Side-chain changes in a minibinder against a Streptomyces protein

The target was a helicase-associated domain-containing protein from Streptomyces, or possibly one domain of it.

Target sequence: MPLPPEQEAHAKPSKAASGAFERGIAALAQYKARTGSATAPRGHVEQLEDGAEVKLGVFLSNTKTRHAKLTAARRKVLVELGVDWA

Starting binder: SLAALEAEIEATINEMQYYANDKDFKKDVMNNALDVKTAKSESEMEQMLEFIEDFVEEEAESVSARRARILRRLFRRLARILRRYWYLKMALAQ

The predicted pose of the binder on its target:
Amino acid sequence: MPLPPEQEAHAKPSKAASGAFERGIAALAQYKARTGSATAPRGHVEQLEDGAEVKLGVFLSNTKTRHAKLTAARRKVLVELGVDWA
Amino acid sequence: SLAALEAEIEATINEMQYYANDKDFKKDVMNNALDVKTAKSESEMEQMLEFIEDFVEEEAESVSARRARILRRLFRRLARILRRYWYLKMALAQ
Repeated sequence: MPLPPEQEAHAKPSKAASGAFERGIAALAQYKARTGSATAPRGHVEQLEDGAEVKLGVFLSNTKTRHAKLTAARRKVLVELGVDWA
Repeated sequence: SLAALEAEIEATINEMQYYANDKDFKKDVMNNALDVKTAKSESEMEQMLEFIEDFVEEEAESVSARRARILRRLFRRLARILRRYWYLKMALAQ
């Protein structure tokens, strides 16, 4: 049975959350490698090598605002990239 | 009208707060809904909706299965309304 666009029948992670955090992390890692910093203005847009434009500034702002809601795993990843909010 | 859509947005987010455990859920969603309303491209608007979806999925992990289903349904409604808002705003700006 050829499935349509993406395989939800045996899905890897949740489709709803599969892109936003990972894209934010990829953008942050690229930005930090280039600039040495884990902080960016809210309006900053980071273009990934695949052409995706990630609103890294918004991602970072959301992370700061929601730091108490982050899972331990997500918080650990952000701390490893140098994000400091607590 | 944009005003009517704004009222629908707020009502939908208020309803989402009723099913959420996080008392700040409405605030976080409203902040990102502003970014949808002011997005300068379709790609940007969709990315902002994905941020809101991530908030919903995080909350869905902390509530009952029934509340999670309702939150996801409300998110789909919110996304539809926000898209309509954005396209109407773009059309009026033309």

All structures and effects on binding described here were computed, and none was measured.

The first design changed the binder from M to L at position 48 and F to M at position 55. M48 had rested against target K55 and V58, and F55 against target N62 and R66. By prediction, this variant might well bind more tightly than the starting binder, and it became the working design. Both new side chains kept the same partners, so any gain may have come from a better fit, though neither change could be credited separately.

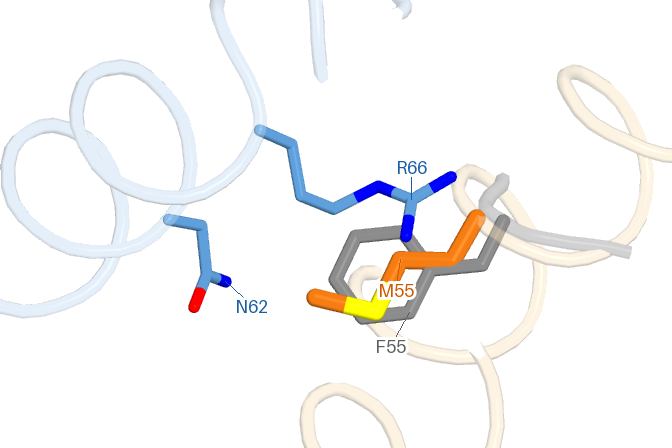
F to M at position 55 beside target N62 and R66, with the old side chain gray, the new one orange and target residues blue. Here and below, any dashes link polar atoms that lie close in one sampled model; the description keeps to bonds found in a majority of the models.

The second design changed E to K at positions 44 and 61. E44 had formed a salt bridge with target K55, while E61 had no regular partner. With these changes, the binder ranked far below the working design in predicted binding. No reliable bound arrangement emerged. A lysine facing target K55 would replace attraction with repulsion, a plausible cause.

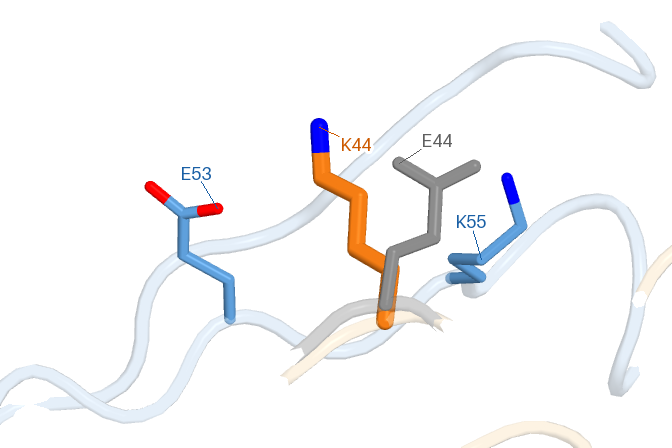
E to K at position 44, with target E53 and K55.

The third design changed E to D at position 44, D to Y at 54 and M to W at 55. E44 and D54 had paired with target K55 and R74, respectively, and M55 had lain against target N62 and R66. Predicted binding went down sharply. D44 and W55 kept the old partners, while Y54 lay against target A20, F21 and R74. The added aromatic contact may have been a poor exchange for the salt bridge to R74.

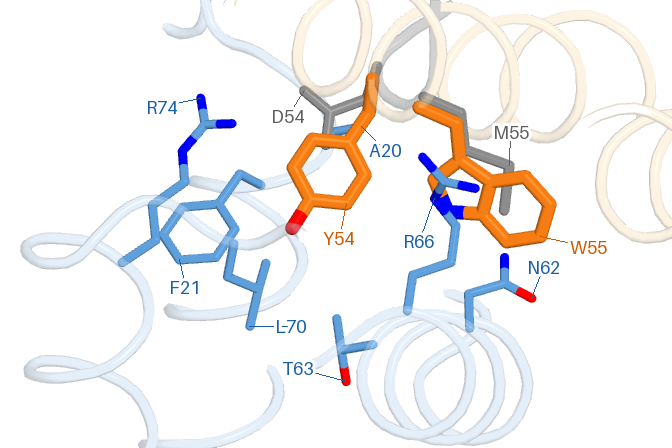
D to Y at position 54 and M to W at 55, with target A20, F21, N62, R66 and R74.

The fourth design changed Q to M at position 47 and D to H at 54. Q47 had hydrogen-bonded to the backbone of target E53 and K55, and D54 had paired with target R74. Against the working design, the pair likely lost on computed binding. M47 touched target R23 and V54, and H54 touched target A17. Methionine cannot reproduce an amide's hydrogen bonds and histidine carries no negative charge, so either loss could have mattered.

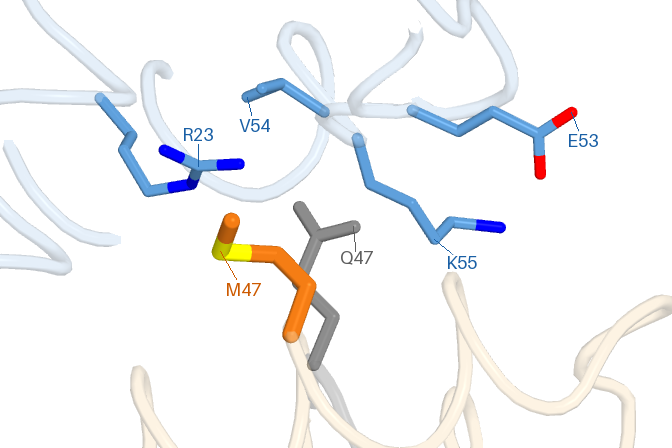
Q to M at position 47, with target R23, E53, V54 and K55.

The fifth design changed N to D at position 32, D to A at 54 and E to R at 58. N32 had hydrogen-bonded to target N62, while D54 and E58 had bridged to target R74 and R66. Its modelled binding was judged far worse than the working design's. The binder could not be placed with confidence, perhaps because two acids facing arginines were gone and one had become an arginine itself.

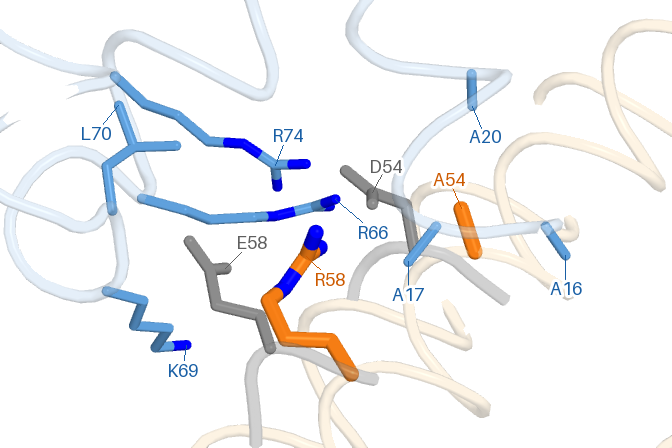
E to R at position 58 and D to A at 54, with target R66, K69 and R74.

The sixth design changed D to R at position 22 and E to R at 44 and 58. D22 and E58 had formed salt bridges with target R66, and E44 with target K55. This variant was predicted to bind far less tightly than the working design. Its position on the target was uncertain. Three arginines aimed at positive residues probably made the surfaces repel.

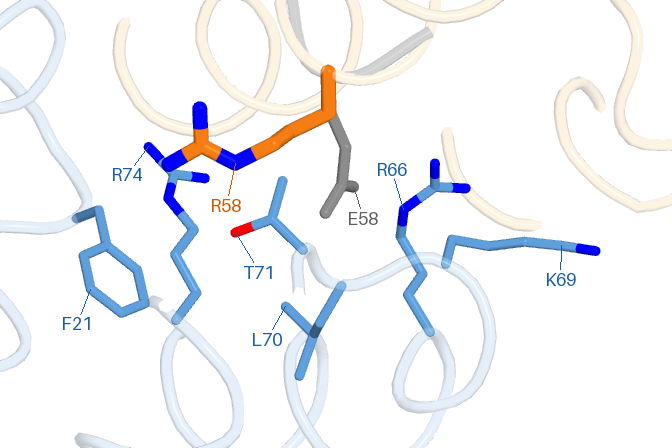
E to R at position 58, overlaid on the earlier design's pose, with target R66, K69 and R74.

The seventh design changed D to Q at position 22 and Q to Y at 47. D22 had paired with target R66 and touched K69, while Q47 had held the target backbone at E53 and K55. With these changes, predicted binding fell far below that of the working design. No dependable complex was found. The missing charge or a bulky ring in place of the backbone-binding amide could have been responsible.

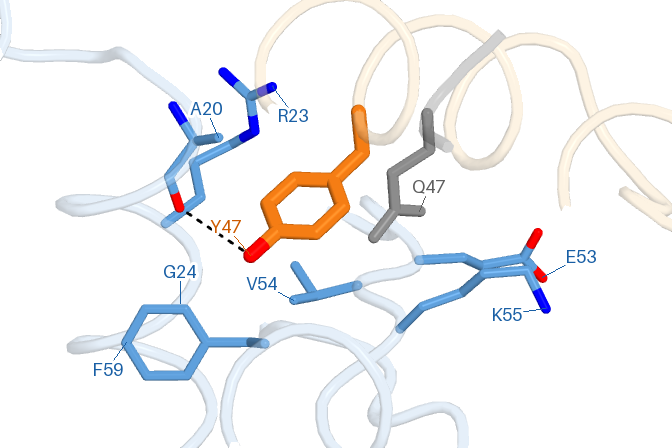
Q to Y at position 47, with target R23, E53, V54 and K55.

The eighth design changed F to A at position 51 and E to D at 61. F51 had nestled against target A20, V58 and F59, and E61 had no lasting contact. Computed binding dropped steeply. A51 only grazed target N62, and D61 stayed free. Binder E59 gained a salt bridge to target K69, but this apparently could not make up for removing the ring from its hydrophobic patch.

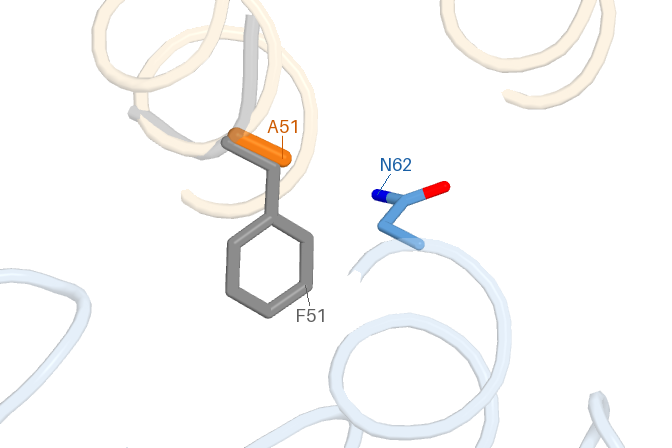
F to A at position 51, with the old binder overlaid on the new pose and target N62 shown.

The ninth design changed L to D at position 48, D to Q at 54 and E to Y at 58. L48 had leaned on target K55 and V58, and the two acids had paired with target R74 and R66. Against the working design, it lost heavily on predicted binding. Its contacts could not be assigned reliably. Removing two salt bridges and putting a charge beside a nonpolar valine were both plausible costs.

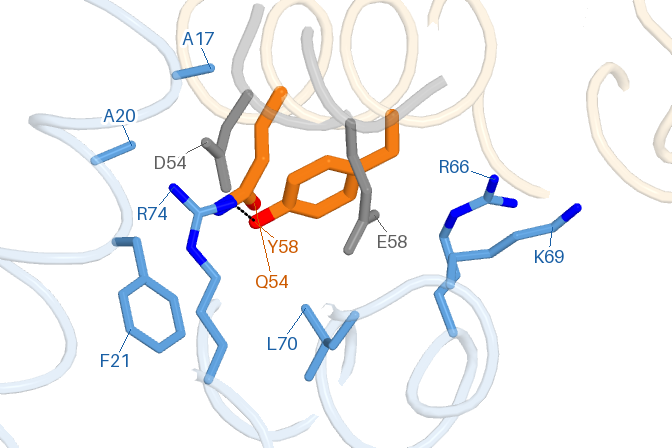
E to Y at position 58 and D to Q at 54, with target R66, K69 and R74.

The tenth design changed D to E at positions 22 and 35 and N to L at 32. D22 and D35 had bridged to target R66 and R42, and N32 had hydrogen-bonded to target N62. Its computed binding was judged worse. E35 kept its bridge and reached target V58, but E22 retained only a contact with target K69, and L32 merely brushed target V58 and N62. Binder M55 also left N62. The polar bonds lost at 22 and 32 may explain the decline.

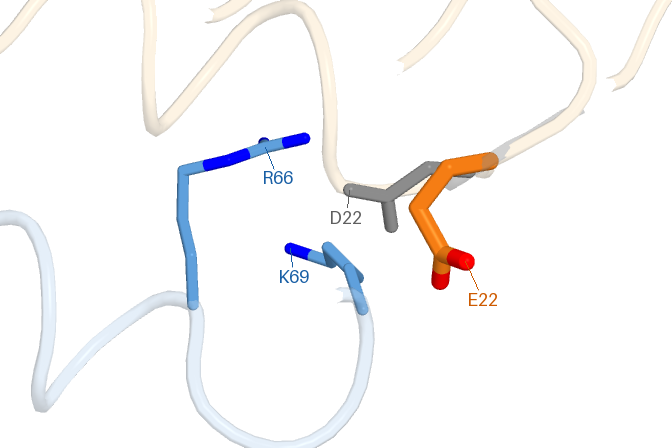
D to E at position 22, with target R66 and K69.

The eleventh design changed N to D at position 31 and E to Q at 58. N31 had skimmed target R42, and E58 had paired with target R66. By prediction, this variant might well bind as tightly as the working design, and it was not carried forward. D31 remained peripheral, while Q58 hydrogen-bonded to target R66 and lay against K69. A neutral amide could apparently stand in for this acid.

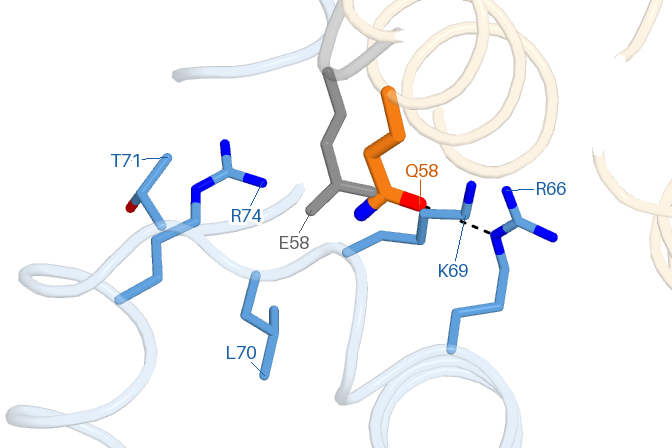
E to Q at position 58, with target R66, K69 and R74.

The twelfth design changed D to H at position 28 and D to E at 35. D28 had formed a salt bridge with target R66, and D35 with target R42. With these changes, the binder ranked above the working design in predicted binding and replaced it. H28 rested on R66 without a salt bridge, while E35 switched to target K55 and touched V58. Binder F25 also met R66, and binder E59 and S62 bonded to target K69. The longer reach of glutamate, these added contacts, or both may have helped.

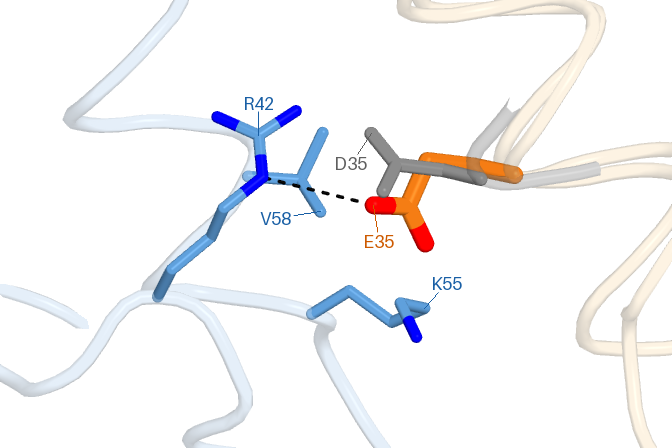
D to E at position 35, with target R42, K55 and V58.

The thirteenth design changed N to L at position 32, A to V at 33 and E to N at 35. N32 had hydrogen-bonded to target N62, A33 had no regular partner, and E35 had engaged target K55 and V58. Predicted binding went down greatly. L32 touched N62 without a hydrogen bond, V33 stayed clear, and N35 scarcely reached V58. Binder F25, M55 and E59 also lost contacts, suggesting that removing two polar anchors loosened the wider interface.

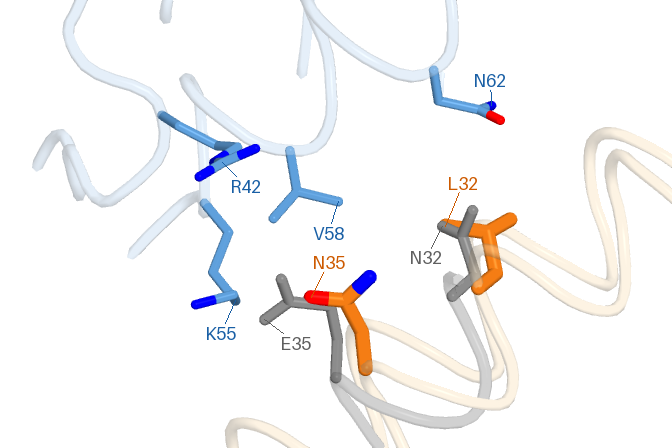
E to N at position 35 and N to L at 32, with target R42, K55, V58 and N62.

The fourteenth design changed Y to K at position 18 and E to K at 61. Y18 had no persistent contact, and E61 had only grazed target T71. Against the working design, it likely tied on computed binding and was set aside. K18 remained free, and K61 brushed target K12 and T71. Binder M55 lost its contact with target N62, and binder S62 its bond to target K69, at no evident cost. This tolerance of K61 pointed to position 44 as the problem in the second design.

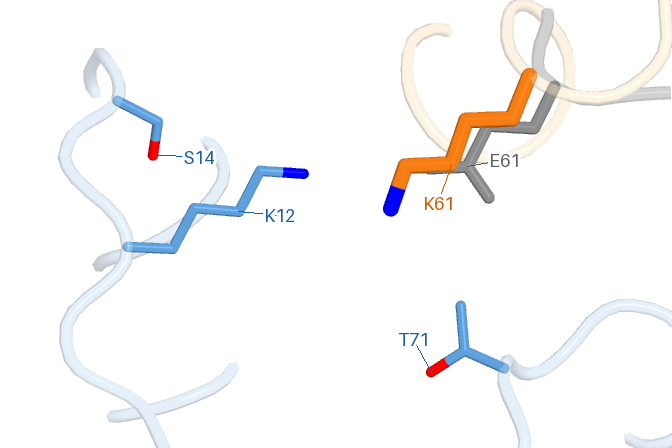
E to K at position 61, with target K12, S14 and T71.

The fifteenth design changed H back to D at position 28 and N to Q at 32. H28 had rested on target R66, and N32 had hydrogen-bonded to target N62. Its modelled binding was judged worse. D28 regained its salt bridge and Q32 kept the hydrogen bond, but binder F25 and E59 lost their interactions with R66, and binder E35 its bridge to target K55. The cost seemed to lie beyond the changed residues' own contacts.

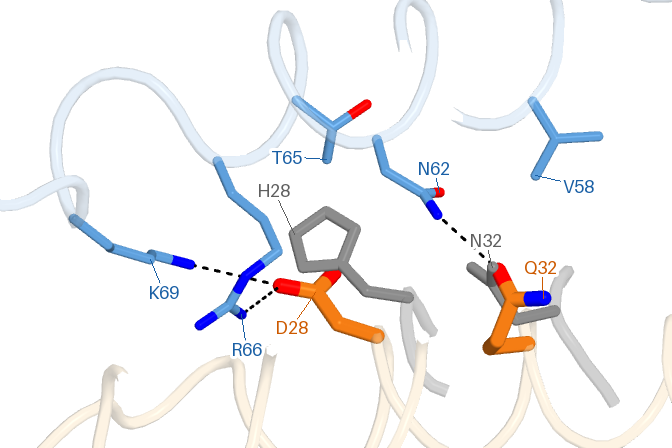
H to D at position 28 and N to Q at 32, with target N62 and R66.

The sixteenth design changed Y to K at position 18, A to V at 33 and E to Q at 58. Only E58 had steady partners, by then bridging to both target R66 and R74. By prediction, this variant might well bind more tightly than the working design, and all three changes were kept. Q58 hydrogen-bonded to target R66 and lay against K69, while K18 and V33 made no lasting contact. Binder H28 gained a hydrogen bond to R66, and binder S62 lost its bond to K69. Each change had appeared earlier in a design that tied or lost, and the contacts did not clearly explain why this combination did better.

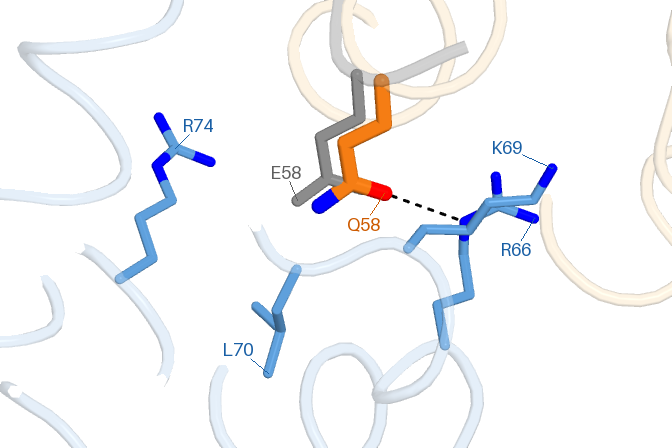
E to Q at position 58, with target R66, K69, L70 and R74.

The seventeenth design changed D to W at position 54 and M to T at 55. D54 had paired with target R74, and M55 had lain across target N62 and R66. With these changes, the binder ranked far below the working design in predicted binding. W54 reached target F21, F59, T63 and L70, while T55 kept only R66. Binder Q47 gained contact with target K55, but binder E35 lost its bridge there. Once again, a large ring seemed not to compensate for lost charge pairing, though the shorter residue at 55 may have contributed.

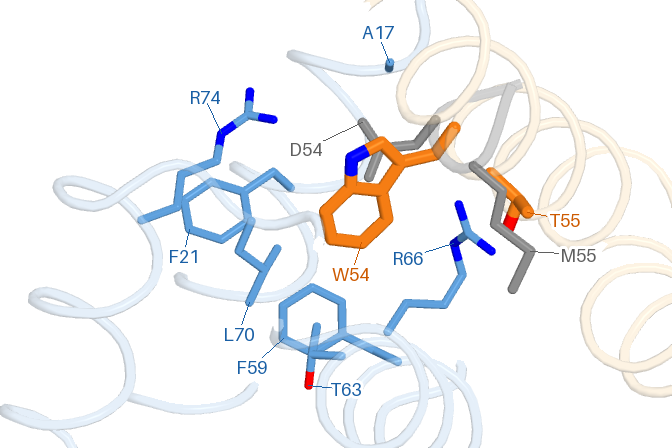
D to W at position 54 and M to T at 55, with target F21, F59, T63, R66, L70 and R74.

The sixteenth design was the best overall, with a confidently modelled interface and far better predicted binding than the starting binder. It carried Y to K at position 18, D to H at 28, A to V at 33, D to E at 35, M to L at 48, F to M at 55 and E to Q at 58.

Final binder: SLAALEAEIEATINEMQKYANDKDFKKHVMNNVLEVKTAKSESEMEQLLEFIEDMVEQEAESVSARRARILRRLFRRLARILRRYWYLKMALAQ

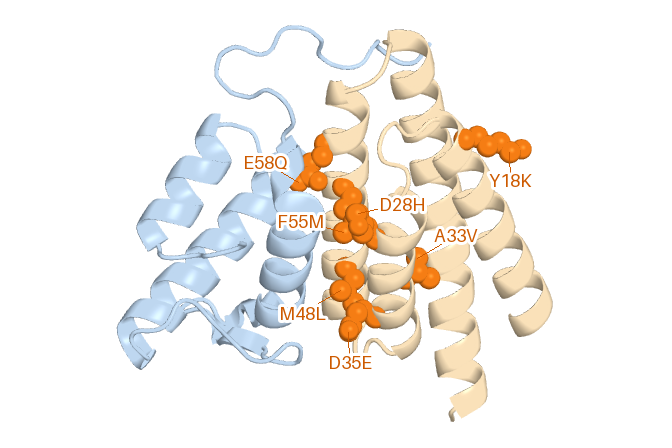
The final complex, with the target pale blue, the binder pale orange and side chains that differ from the start as orange spheres.

The predictions favored a nonpolar center surrounded by acids that matched the target's positive residues. At the center, binder F51 covered target A20, V58 and F59, flanked by leucine at 48 and methionine at 55. Around it, binder E35 and E44 paired with target K55, E50 with target R23, D54 with target R74, D22 with target R66, and E59 with target R66 and K69. Polar side chains supplied hydrogen bonds, from binder Q47 to the target backbone, N32 to target N62, and H28 and Q58 to target R66.

Because changes always came in groups, the preference at any one position remained an inference. The predictions disfavored designs with positive residues at binder positions 22, 44 or 58, an acid at 48, alanine at 51, or any tested replacement of N32, Q47 or D54, including aromatic rings at 54. They tolerated lysine at the outlying positions 18 and 61, and favored keeping most of the acids, with room for uncharged hydrogen-bonding side chains at 28 and 58.